# Self-study: a minibinder against a LytR/CpsA/Psr regulator C-terminal domain-containing protein

The target is a LytR/CpsA/Psr regulator C-terminal domain-containing protein from unclassified Gemmatimonadota.

Target sequence: MPGEGRDGGPRVTVEVLNASGKPGLAKIATRLLRRAGIDVLTFRNAPDSVGALDSTRILVRRGGSPVGERIRKALGTGRVAVEPDARRLLDASVLLGADFAPPRLEFHP

Starting binder, the first baseline: PDLADLSPEERAEARFLLRQIRERLRAMAIKMNKSPARREANLAWVDELIEQLAGWTPAELRAFMREMFSPGNA

Computed backbone of the complex, before any changes:
């Protein structure tokens, strides 16, 4: 059932949207998040209505700031805001901004 | 492994793959960035990334292409 983590903590589910202007960074961010035990349901380019972001935003859709802080730790950057939206059926939306700069090794297969 | 371990054929393939990667990433960055200033900045980022891929083997570059250019990737 939903809500159970594999390691005894709550399962965190997210979507990743690339608003960084840099190709491929949603895939890279997904790798980092999954390595940290976060369940990435989808990743894609952000819609044009979001525009380009200078700063990564972590929008908590369910729960509170501790969920967002866990995501921020796994990504290495991001500003956490609680912006509930039950229709998304996930815990957080990660909007990647220009400040997301993964190290070279994260591009290596 | 570095380029010192590659045959001449592998070095030629790596150079070809890098050109293909650069062309595709630059095209994606142009599409993703509508403002001239952001486009310039992110094209520069692509060129910096290509420099980081220098020295990768053809197998590593093909794997990079598979991950980065698969349908639905972002």
């Amino acid at each position: 059932m939903p809500g159970e983590g594999r390691d005894g903590g709550p399962r965190v589910t997210v979507e990743v949207l690339n608003a960084s202007g840099k190709p491929g960074l949603a895939k890279i961010a997904t790798r980092l998040l999954r390595r940290a035990g976060i369940d990435v349901l989808t990743f894609r380019n952000a819609p044009d209505s979001v525009g380009a972001l200078d700063s990564t935003r972590i929008l908590v859709r369910r729960g509170g700031s501790p969920v967002g802080e866990r995501i921020r730790k796994a990504l290495g950057t991001g500003r956490v805001a609680v912006e509930p939206d039950a229709r998304r059926l996930l815990d957080a939306s990660v909007l990647l901004g220009a400040d997301f700069a993964p190290p070279r090794l994260e591009f290596h297969p | 492994p570095d380029l010192a371990d590659l045959s001449p054929e592998e070095r030629a393939e790596a150079r070809f793959l890098l050109r293909q990667i650069r062309e595709r990433l630059r095209a994606m960055a142009i599409k993703m960035n509508k403002s001239p200033a952001r486009r310039e900045a992110n094209l520069a980022w692509v060129d910096e990334l290509i420099e980081q891929l220098a020295g990768w083997t053809p197998a590593e570059l093909r794997a990079f292409m598979r991950e980065m250019f698969s349908p639905g990737n972002a």

The structures are computed, and every verdict on binding comes from a predicted score for the interface, not from a measurement.

## Loops and a helix end

L3 of the binder lies in the loop before helix 1 and has no steady contact with the target. Does L3->V disrupt the binder's predicted association with the target?

Yes, association is predicted to be disrupted, by a plain margin, so the baseline remains the starting design. V3 has no steady contact with the target either. The contacts therefore don't explain the loss, and a residue away from the interface is not automatically free to change.

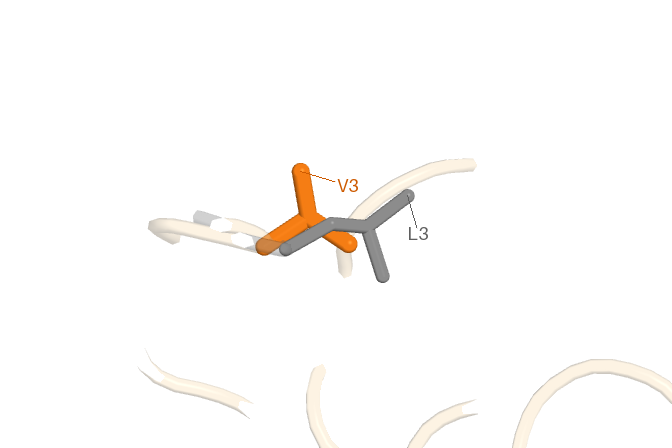
Close-up of L3->V, the old binder laid onto the new pose, with the old side chain gray and the new one orange; no target residue is close enough to be drawn in blue. In every panel, a dashed line is a polar contact in that particular model; some don't hold up in repeat predictions, and the text doesn't count them.

N33 of the binder sits in the loop after helix 1. Its side chain hydrogen-bonds to the backbone of the target's G21 and rests against that residue. What is the expected binding outcome of N33->W?

Probably much diminished binding, so the starting design is still the baseline. The model finds no placement for the altered binder that can be trusted, which leaves no new contacts to read. A likely reason is that W, large and mostly nonpolar, is a poor stand-in for a small polar side chain beside G21.

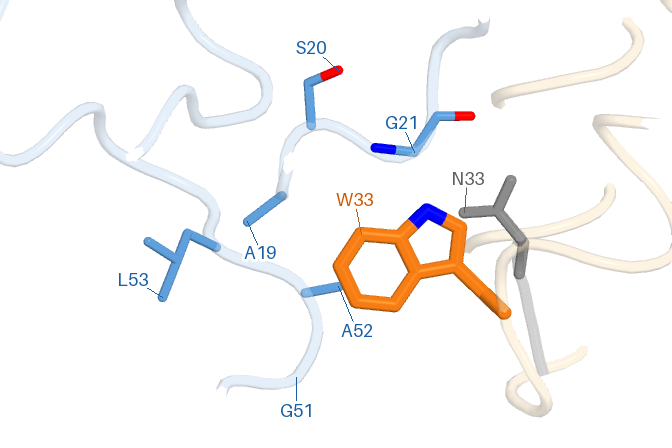
Close-up of N33->W, the variant laid onto the earlier design's pose, with the target's A19, S20, G21, G51, A52 and L53 drawn.

G55 of the binder is at the end of helix 2 and has no steady contact with the target. I'm curious, and would appreciate your insight, about whether G55->P is predicted to leave the target bound more firmly than the baseline does.

No, about as firmly, according to the prediction. The replacement is not carried forward. P55 makes no steady contact either, which fits a result with little change in it.

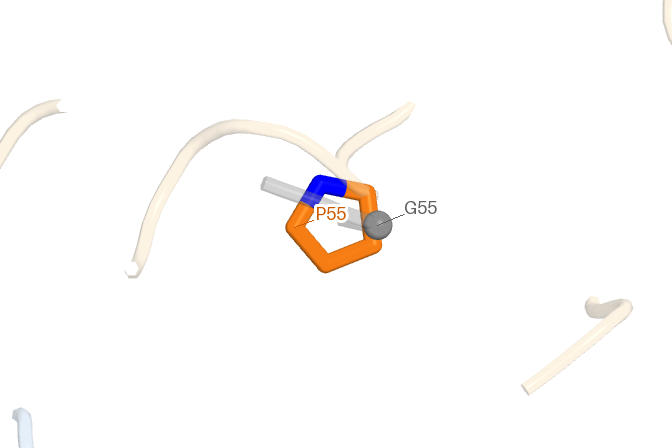
Close-up of G55->P; no target residue is close enough to be drawn.

A74 is the binder's last residue, in the loop after helix 3. Its backbone hydrogen-bonds with the backbone of the target's A26, and it packs against the target's R44 and N45. Does A74->F disrupt the predicted association with the target?

Yes, association is predicted to be badly disrupted, and the baseline does not move. F74 packs on the target's G24 instead, and the contacts with A26, R44 and N45 are gone. Presumably the large ring does not fit where the small A does.

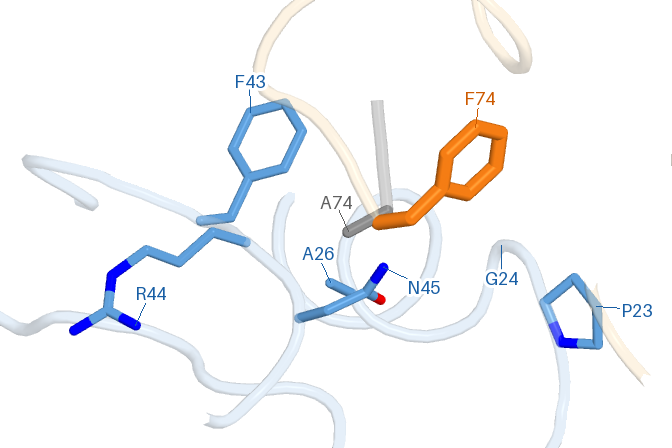
Close-up of A74->F, with the target's P23, G24, A26, F43, R44 and N45 drawn.

## Around P109 and P23

This round makes two replacements in the binder, W56->V and A63->M. W56, in the loop between helices 2 and 3, packs on the target's F107, H108 and P109. A63, in helix 3, packs on P109 as well. What is the expected binding outcome of the pair?

Probably diminished binding, by a plain margin, so the starting design stays the baseline. Neither V56 nor M63 keeps a steady contact with the target, and the binder's W45 loses its contact with the target's L25. V is much smaller than W and has no aromatic ring, which may explain the contacts lost at 56. The pair was made together, so the cost cannot be divided between them.

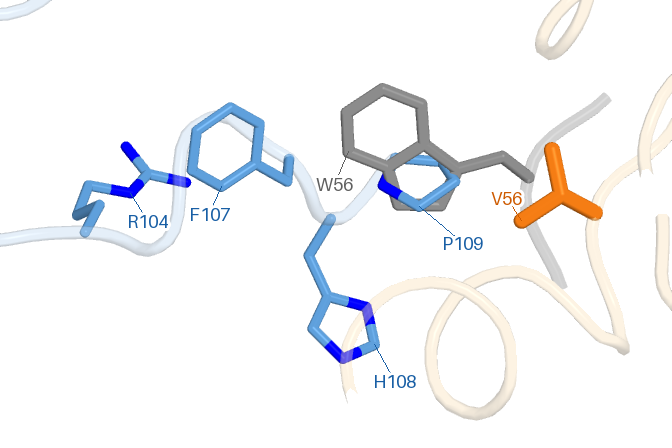
Close-up of W56->V, with the target's R104, F107, H108 and P109 drawn.

A29 of the binder is in helix 1, where it packs on the target's P23. I'm curious, and would value your insight, about whether A29->V is predicted to leave the target bound more firmly than the baseline does.

Yes, more firmly, by a plain predicted margin. The starting design with V29 becomes the new baseline. V29 still packs on P23, and M68 of the binder now reaches P23 too, while W45 gives up the target's L25. The likely benefit is a little more nonpolar surface against a nonpolar P.

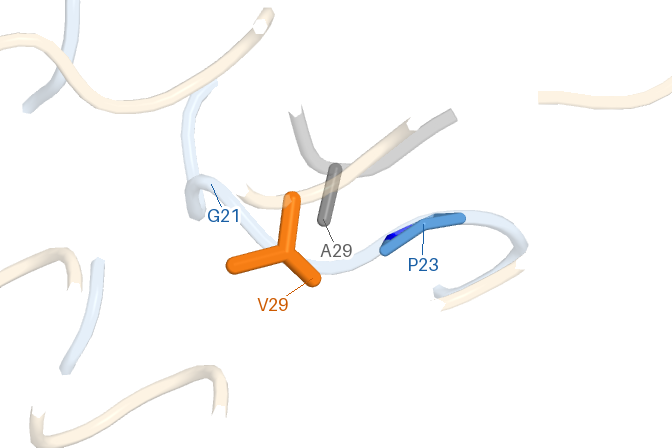
Close-up of A29->V, with the target's G21 and P23 drawn.

Two replacements come together here, P1->L and M68->I. P1 is at the start of the binder and has no steady contact with the target. M68, in helix 3, packs on the target's P23 and G24. Does the pair disrupt the predicted association with the target?

Yes, association is predicted to be disrupted, by a plain margin, and the design with V29 remains the baseline. L1 still has no steady contact. I68 packs on the target's I28 in place of P23 and G24, and the binder's N42 loses its hydrogen bond to the target's K22. The shorter, branched I may not cover the same surface as M, though the round does not isolate position 68.

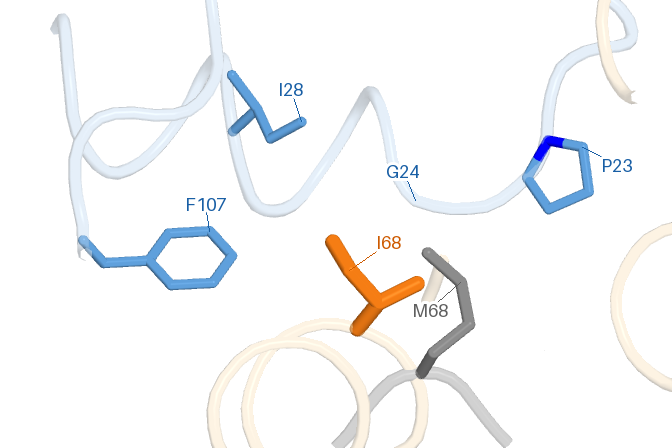
Close-up of M68->I, with the target's P23, G24, I28 and F107 drawn.

## From the N-terminal loop to R104 and F107

D2 of the binder lies in the N-terminal loop, without a steady contact with the target. What is the expected binding outcome of D2->S?

Probably unchanged binding, or close to it, so the replacement is not kept. S2 has no steady contact with the target. Losing a negative charge here appears to matter little.

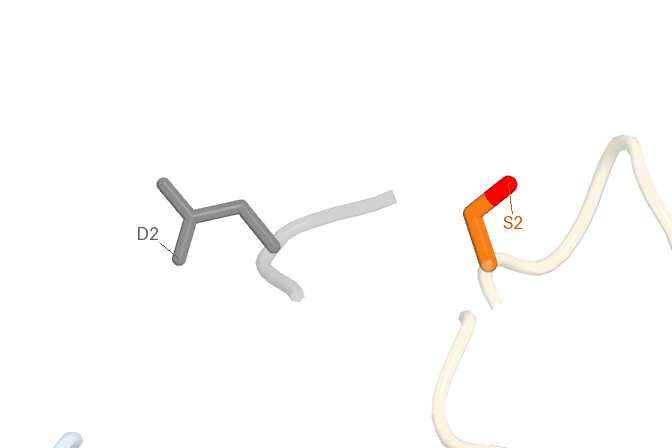
Close-up of D2->S, the old binder laid onto the new pose; no target residue is close enough to be drawn.

This round pairs L49->G with M68->L. L49, in helix 2 of the binder, packs on the target's F107, and M68 packs on the target's P23 and G24. I'm curious, and would appreciate your insight, about whether the two together are predicted to hold the target more firmly than the baseline does.

No, less firmly, by a plain predicted margin. The baseline is unchanged. G49 only grazes the target's L105, and L68 has no steady contact. W45 of the binder also shifts, gaining the target's L25 but losing P23. With no side chain, G has nothing nonpolar to offer F107, a probable part of the loss, but L68 may share the blame.

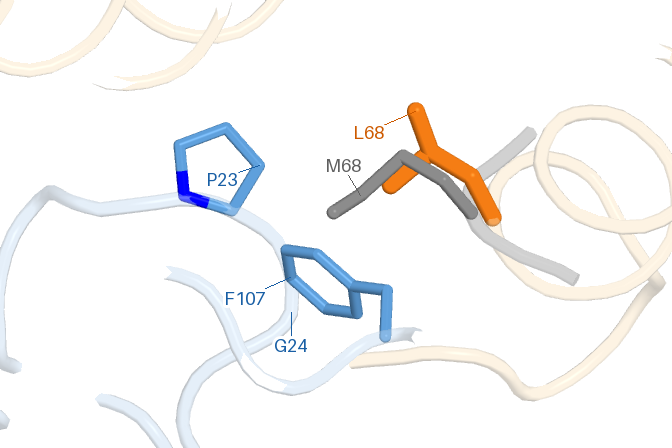
Close-up of M68->L, with the target's P23, G24 and F107 drawn.

Now Q52->Y and W56->Y are made together. Q52, in helix 2 of the binder, only brushes the target's R104 in the baseline. W56 packs on the target's F107, H108 and P109. Does this pair disrupt the predicted association with the target?

No, association is predicted to be promoted, by a plain margin. Both replacements are carried forward, so the baseline now has V29, Y52 and Y56. Y52 packs properly on R104. Y56 keeps H108 and P109 but not F107, which W45 of the binder now contacts. One plausible gain is the larger, aromatic surface that Y52 offers R104, though the round cannot say which Y helps more.

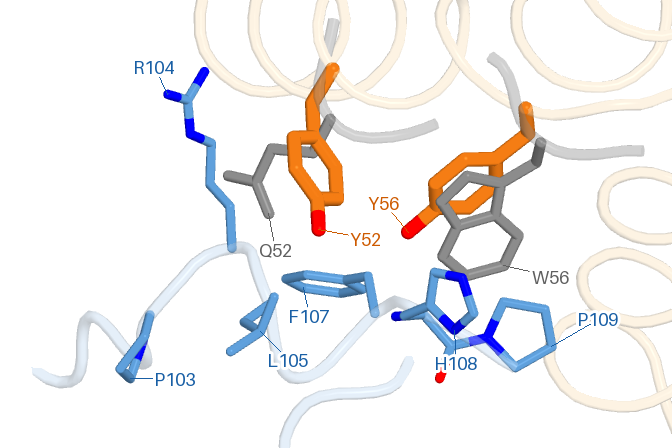
Close-up of W56->Y and Q52->Y, with the target's P103, R104, L105, F107, H108 and P109 drawn.

## G21, D54 and the C-terminal tail

M32->I and A74->I are the replacements in this round. M32, in helix 1 of the binder, packs on the target's G21, K22 and P23. A74 now shares backbone hydrogen bonds with the target's A26 and K27, and packs on R44 and N45. What is the expected binding outcome?

Probably much diminished binding, and the baseline keeps M32 and A74. I32 holds on to G21 alone, and I74 to N45 alone, without the backbone hydrogen bonds. The extra bulk at 74 probably hurts, as F74 did by itself, while the share due to I32 is unknown.

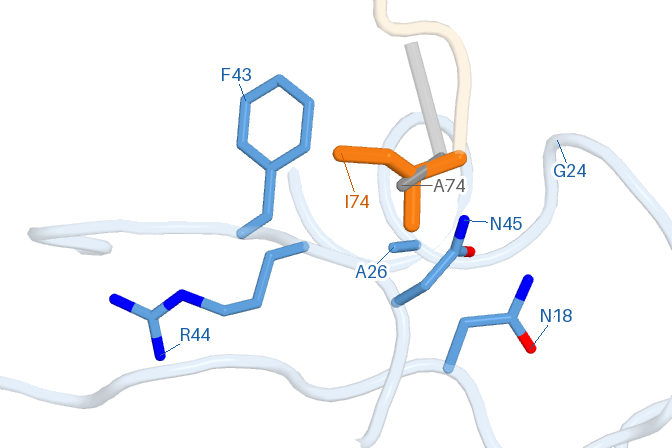
Close-up of A74->I, with the target's N18, G24, A26, F43, R44 and N45 drawn.

In helix 2 of the binder, R38->N and N42->K are made together. R38 forms a salt bridge with the target's D54, and its side chain hydrogen-bonds to the backbone of L53. N42 hydrogen-bonds through its side chain to the backbone of G21, and also bonds to and packs on K22. I'm curious, and would like your insight, about whether this pair is predicted to bind the target more firmly than the baseline does.

No, far less firmly, as predicted, and neither replacement is kept. The model offers no reliable placement, so the new contacts cannot be read. N38 has no charge to pair with D54, a likely cost, but the effect of K42 is not separated from it.

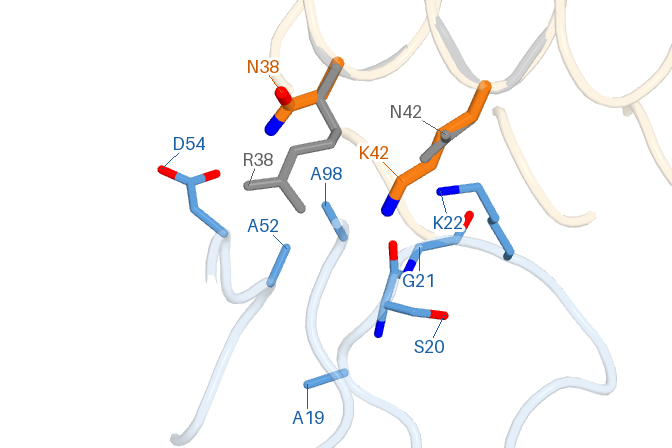
Close-up of N42->K and R38->N, the variant laid onto the earlier design's pose, with the target's A19, S20, G21, K22, A52, D54 and A98 drawn.

Here the binder takes Y56->K and A74->L. Y56 packs on the target's H108 and P109. A74 has its backbone hydrogen bonds with A26 and K27 and its packing on R44 and N45. Does the pair disrupt the predicted association with the target?

Yes, association is predicted to be badly disrupted, so Y56 and A74 stay in the baseline. K56 scarcely meets H108, and L74 makes only faint contact with the target's N18, P23, G24 and N45. K lacks the aromatic ring of Y, which may weaken the hold at 56, but the loss belongs to the pair.

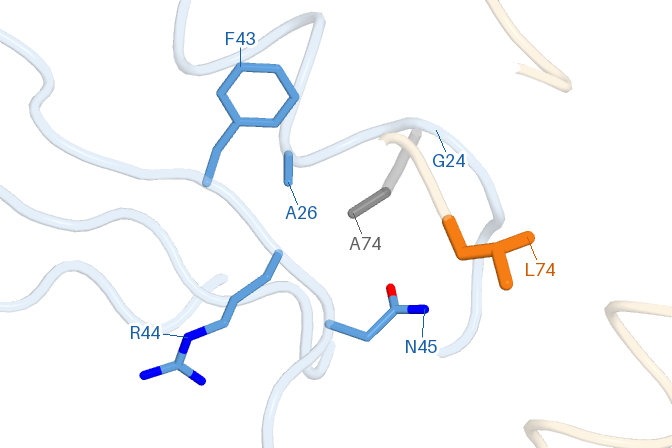
Close-up of A74->L, with the target's G24, A26, F43, R44 and N45 drawn.

## Helix 3 and its neighbors

F64, in helix 3 of the binder, packs on the target's F107. What is the expected binding outcome of F64->R?

Probably much diminished binding, and the baseline keeps F64. Yet R64 looks busy: its side chain hydrogen-bonds to the backbone of F107, and it packs on F107, H108 and P109. M68 loses F107, and the backbone bonds of A74 rearrange, dropping K27 while gaining N18, G24 and the target's L25. Contact count alone would mislead here. Perhaps a charged chain is a poor trade for an aromatic one against F107, but the contacts do not account for so large a drop.

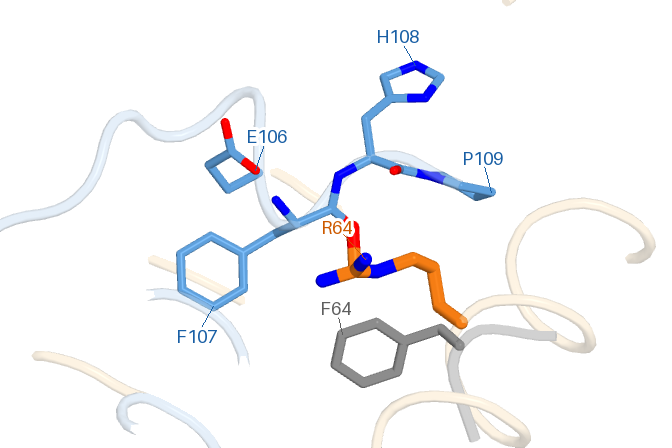
Close-up of F64->R, with the target's E106, F107, H108 and P109 drawn.

L49->F and E67->F arrive together. L49 packs on the target's F107. E67, in helix 3 of the binder, forms salt bridges with the target's K27 and R31 and packs on K27. I'm curious, and would welcome your insight, about whether the pair is predicted to leave the target bound more firmly than the baseline does.

No, less firmly, by a plain predicted margin, and the baseline stands. F49 has no steady contact. F67 packs on K27, I28, R31 and F107, and its backbone hydrogen-bonds to K27, but the salt bridges are gone. Elsewhere R38 loses its bond to L53, N42 its bond to K22, and W45 its contact with F107, despite a few gains by Y56, M68 and A74. An uncharged ring cannot pair with two positive charges, which probably contributes.

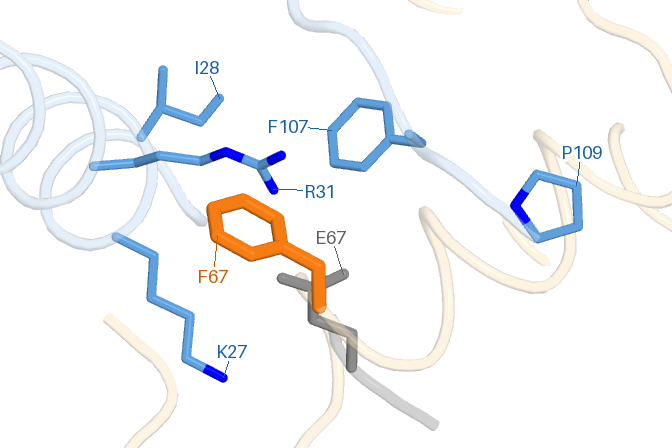
Close-up of E67->F, with the target's K27, I28, R31, F107 and P109 drawn.

The replacements in this round are M68->L and A74->L. In the baseline, M68 packs on the target's P23, G24 and F107, and A74 bonds by its backbone to A26 and K27 while packing on R44 and N45. Does the pair disrupt the predicted association with the target?

Yes, association is predicted to be badly disrupted, and the baseline keeps both old residues. L68 barely reaches P23 and G24, and L74 has only slight contact with N18, G24 and N45. N73 of the binder gains the target's F43, evidently without making up the loss. The bulk of L74 is a likely factor, with L68 a possible second.

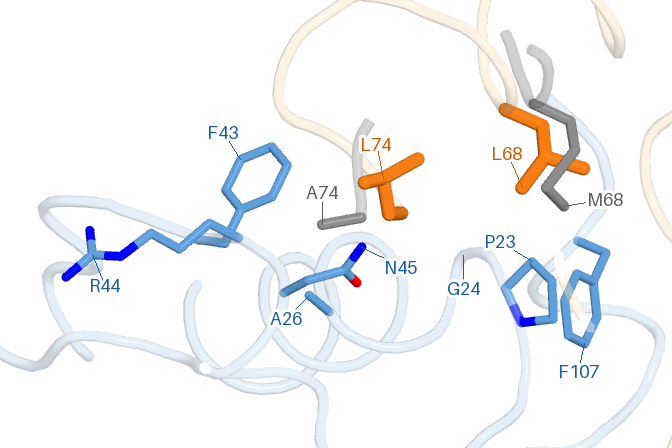
Close-up of A74->L and M68->L, with the target's P23, G24, A26, F43, R44, N45 and F107 drawn.

In this round the binder takes L25->Y and N42->D. The binder's L25, in helix 1, packs on the target's P23. N42 bonds to the backbone of G21 and to K22, and packs on K22. What is the expected binding outcome?

Probably much diminished binding, so both replacements are dropped. Again the model gives no dependable placement, and there are no new contacts to explain the result. D42 has a charge opposite to that of K22, so simple charge matching does not rescue the pair.

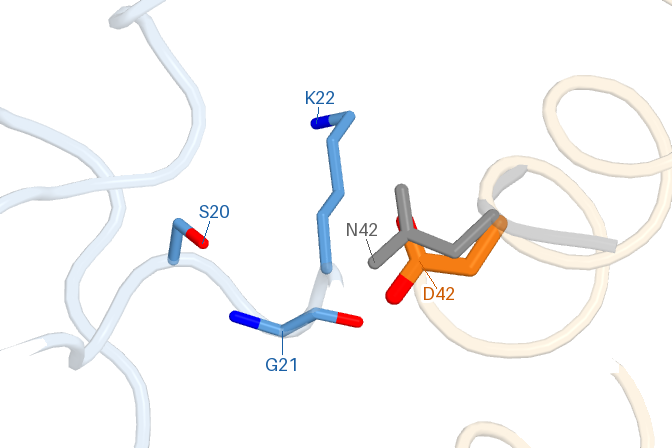
Close-up of N42->D, the variant laid onto the earlier design's pose, with the target's S20, G21 and K22 drawn.

## The finished design

The best design is the baseline with V29, Y52 and Y56, predicted to bind far better than the starting design. Whether it really binds is unknown.

Final binder: PDLADLSPEERAEARFLLRQIRERLRAMVIKMNKSPARREANLAWVDELIEYLAGYTPAELRAFMREMFSPGNA

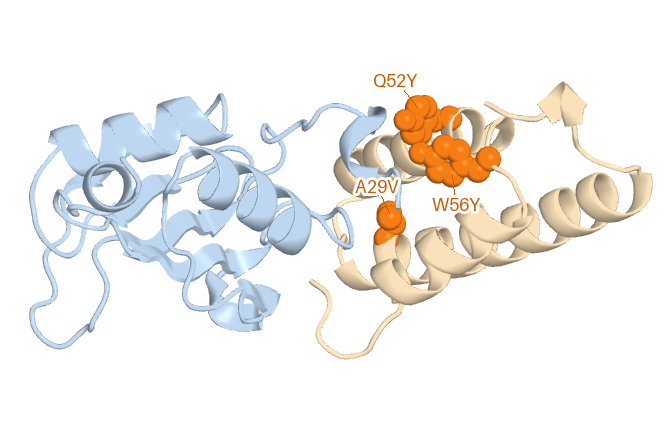
The whole final complex, target pale blue and binder pale orange, with the side chains that differ from the start as orange spheres.

## What this target wants from a binder

Around the target's P23, the predictions favor nonpolar side chains from helix 1: L25, M28, V29 and M32. Only V29 is supported by a replacement made alone. M68 also belongs to this patch, and I or L there appears only in losing pairs, so the preference for M is suggestive.

Beside G21 and K22, the predictions favor small polar residues. N33 is backed by a round of its own. N42 is less certain, since K and D each failed in company. R38 suits D54 by charge, and E67 suits K27 and R31, but both were also tested only in pairs.

Near F107, F64 is clearly favored over R. W45 and L49 contact F107 too; W45 was never replaced, and L49 was changed only alongside other residues. Y52 against R104 and Y56 against H108 and P109 are favored as a pair, and V or K at 56 appears only in losing pairs.

At the C-terminus, the predictions favor a small A74, which keeps its backbone bonds to A26 and K27. F alone is predicted to be very costly, and I and L fare badly in pairs.

What to avoid, then, is bulk at 74 or 33, and a charged chain in place of F64. Away from the contacts, D2->S and G55->P change little, but L3->V is a reminder to test even residues that touch nothing.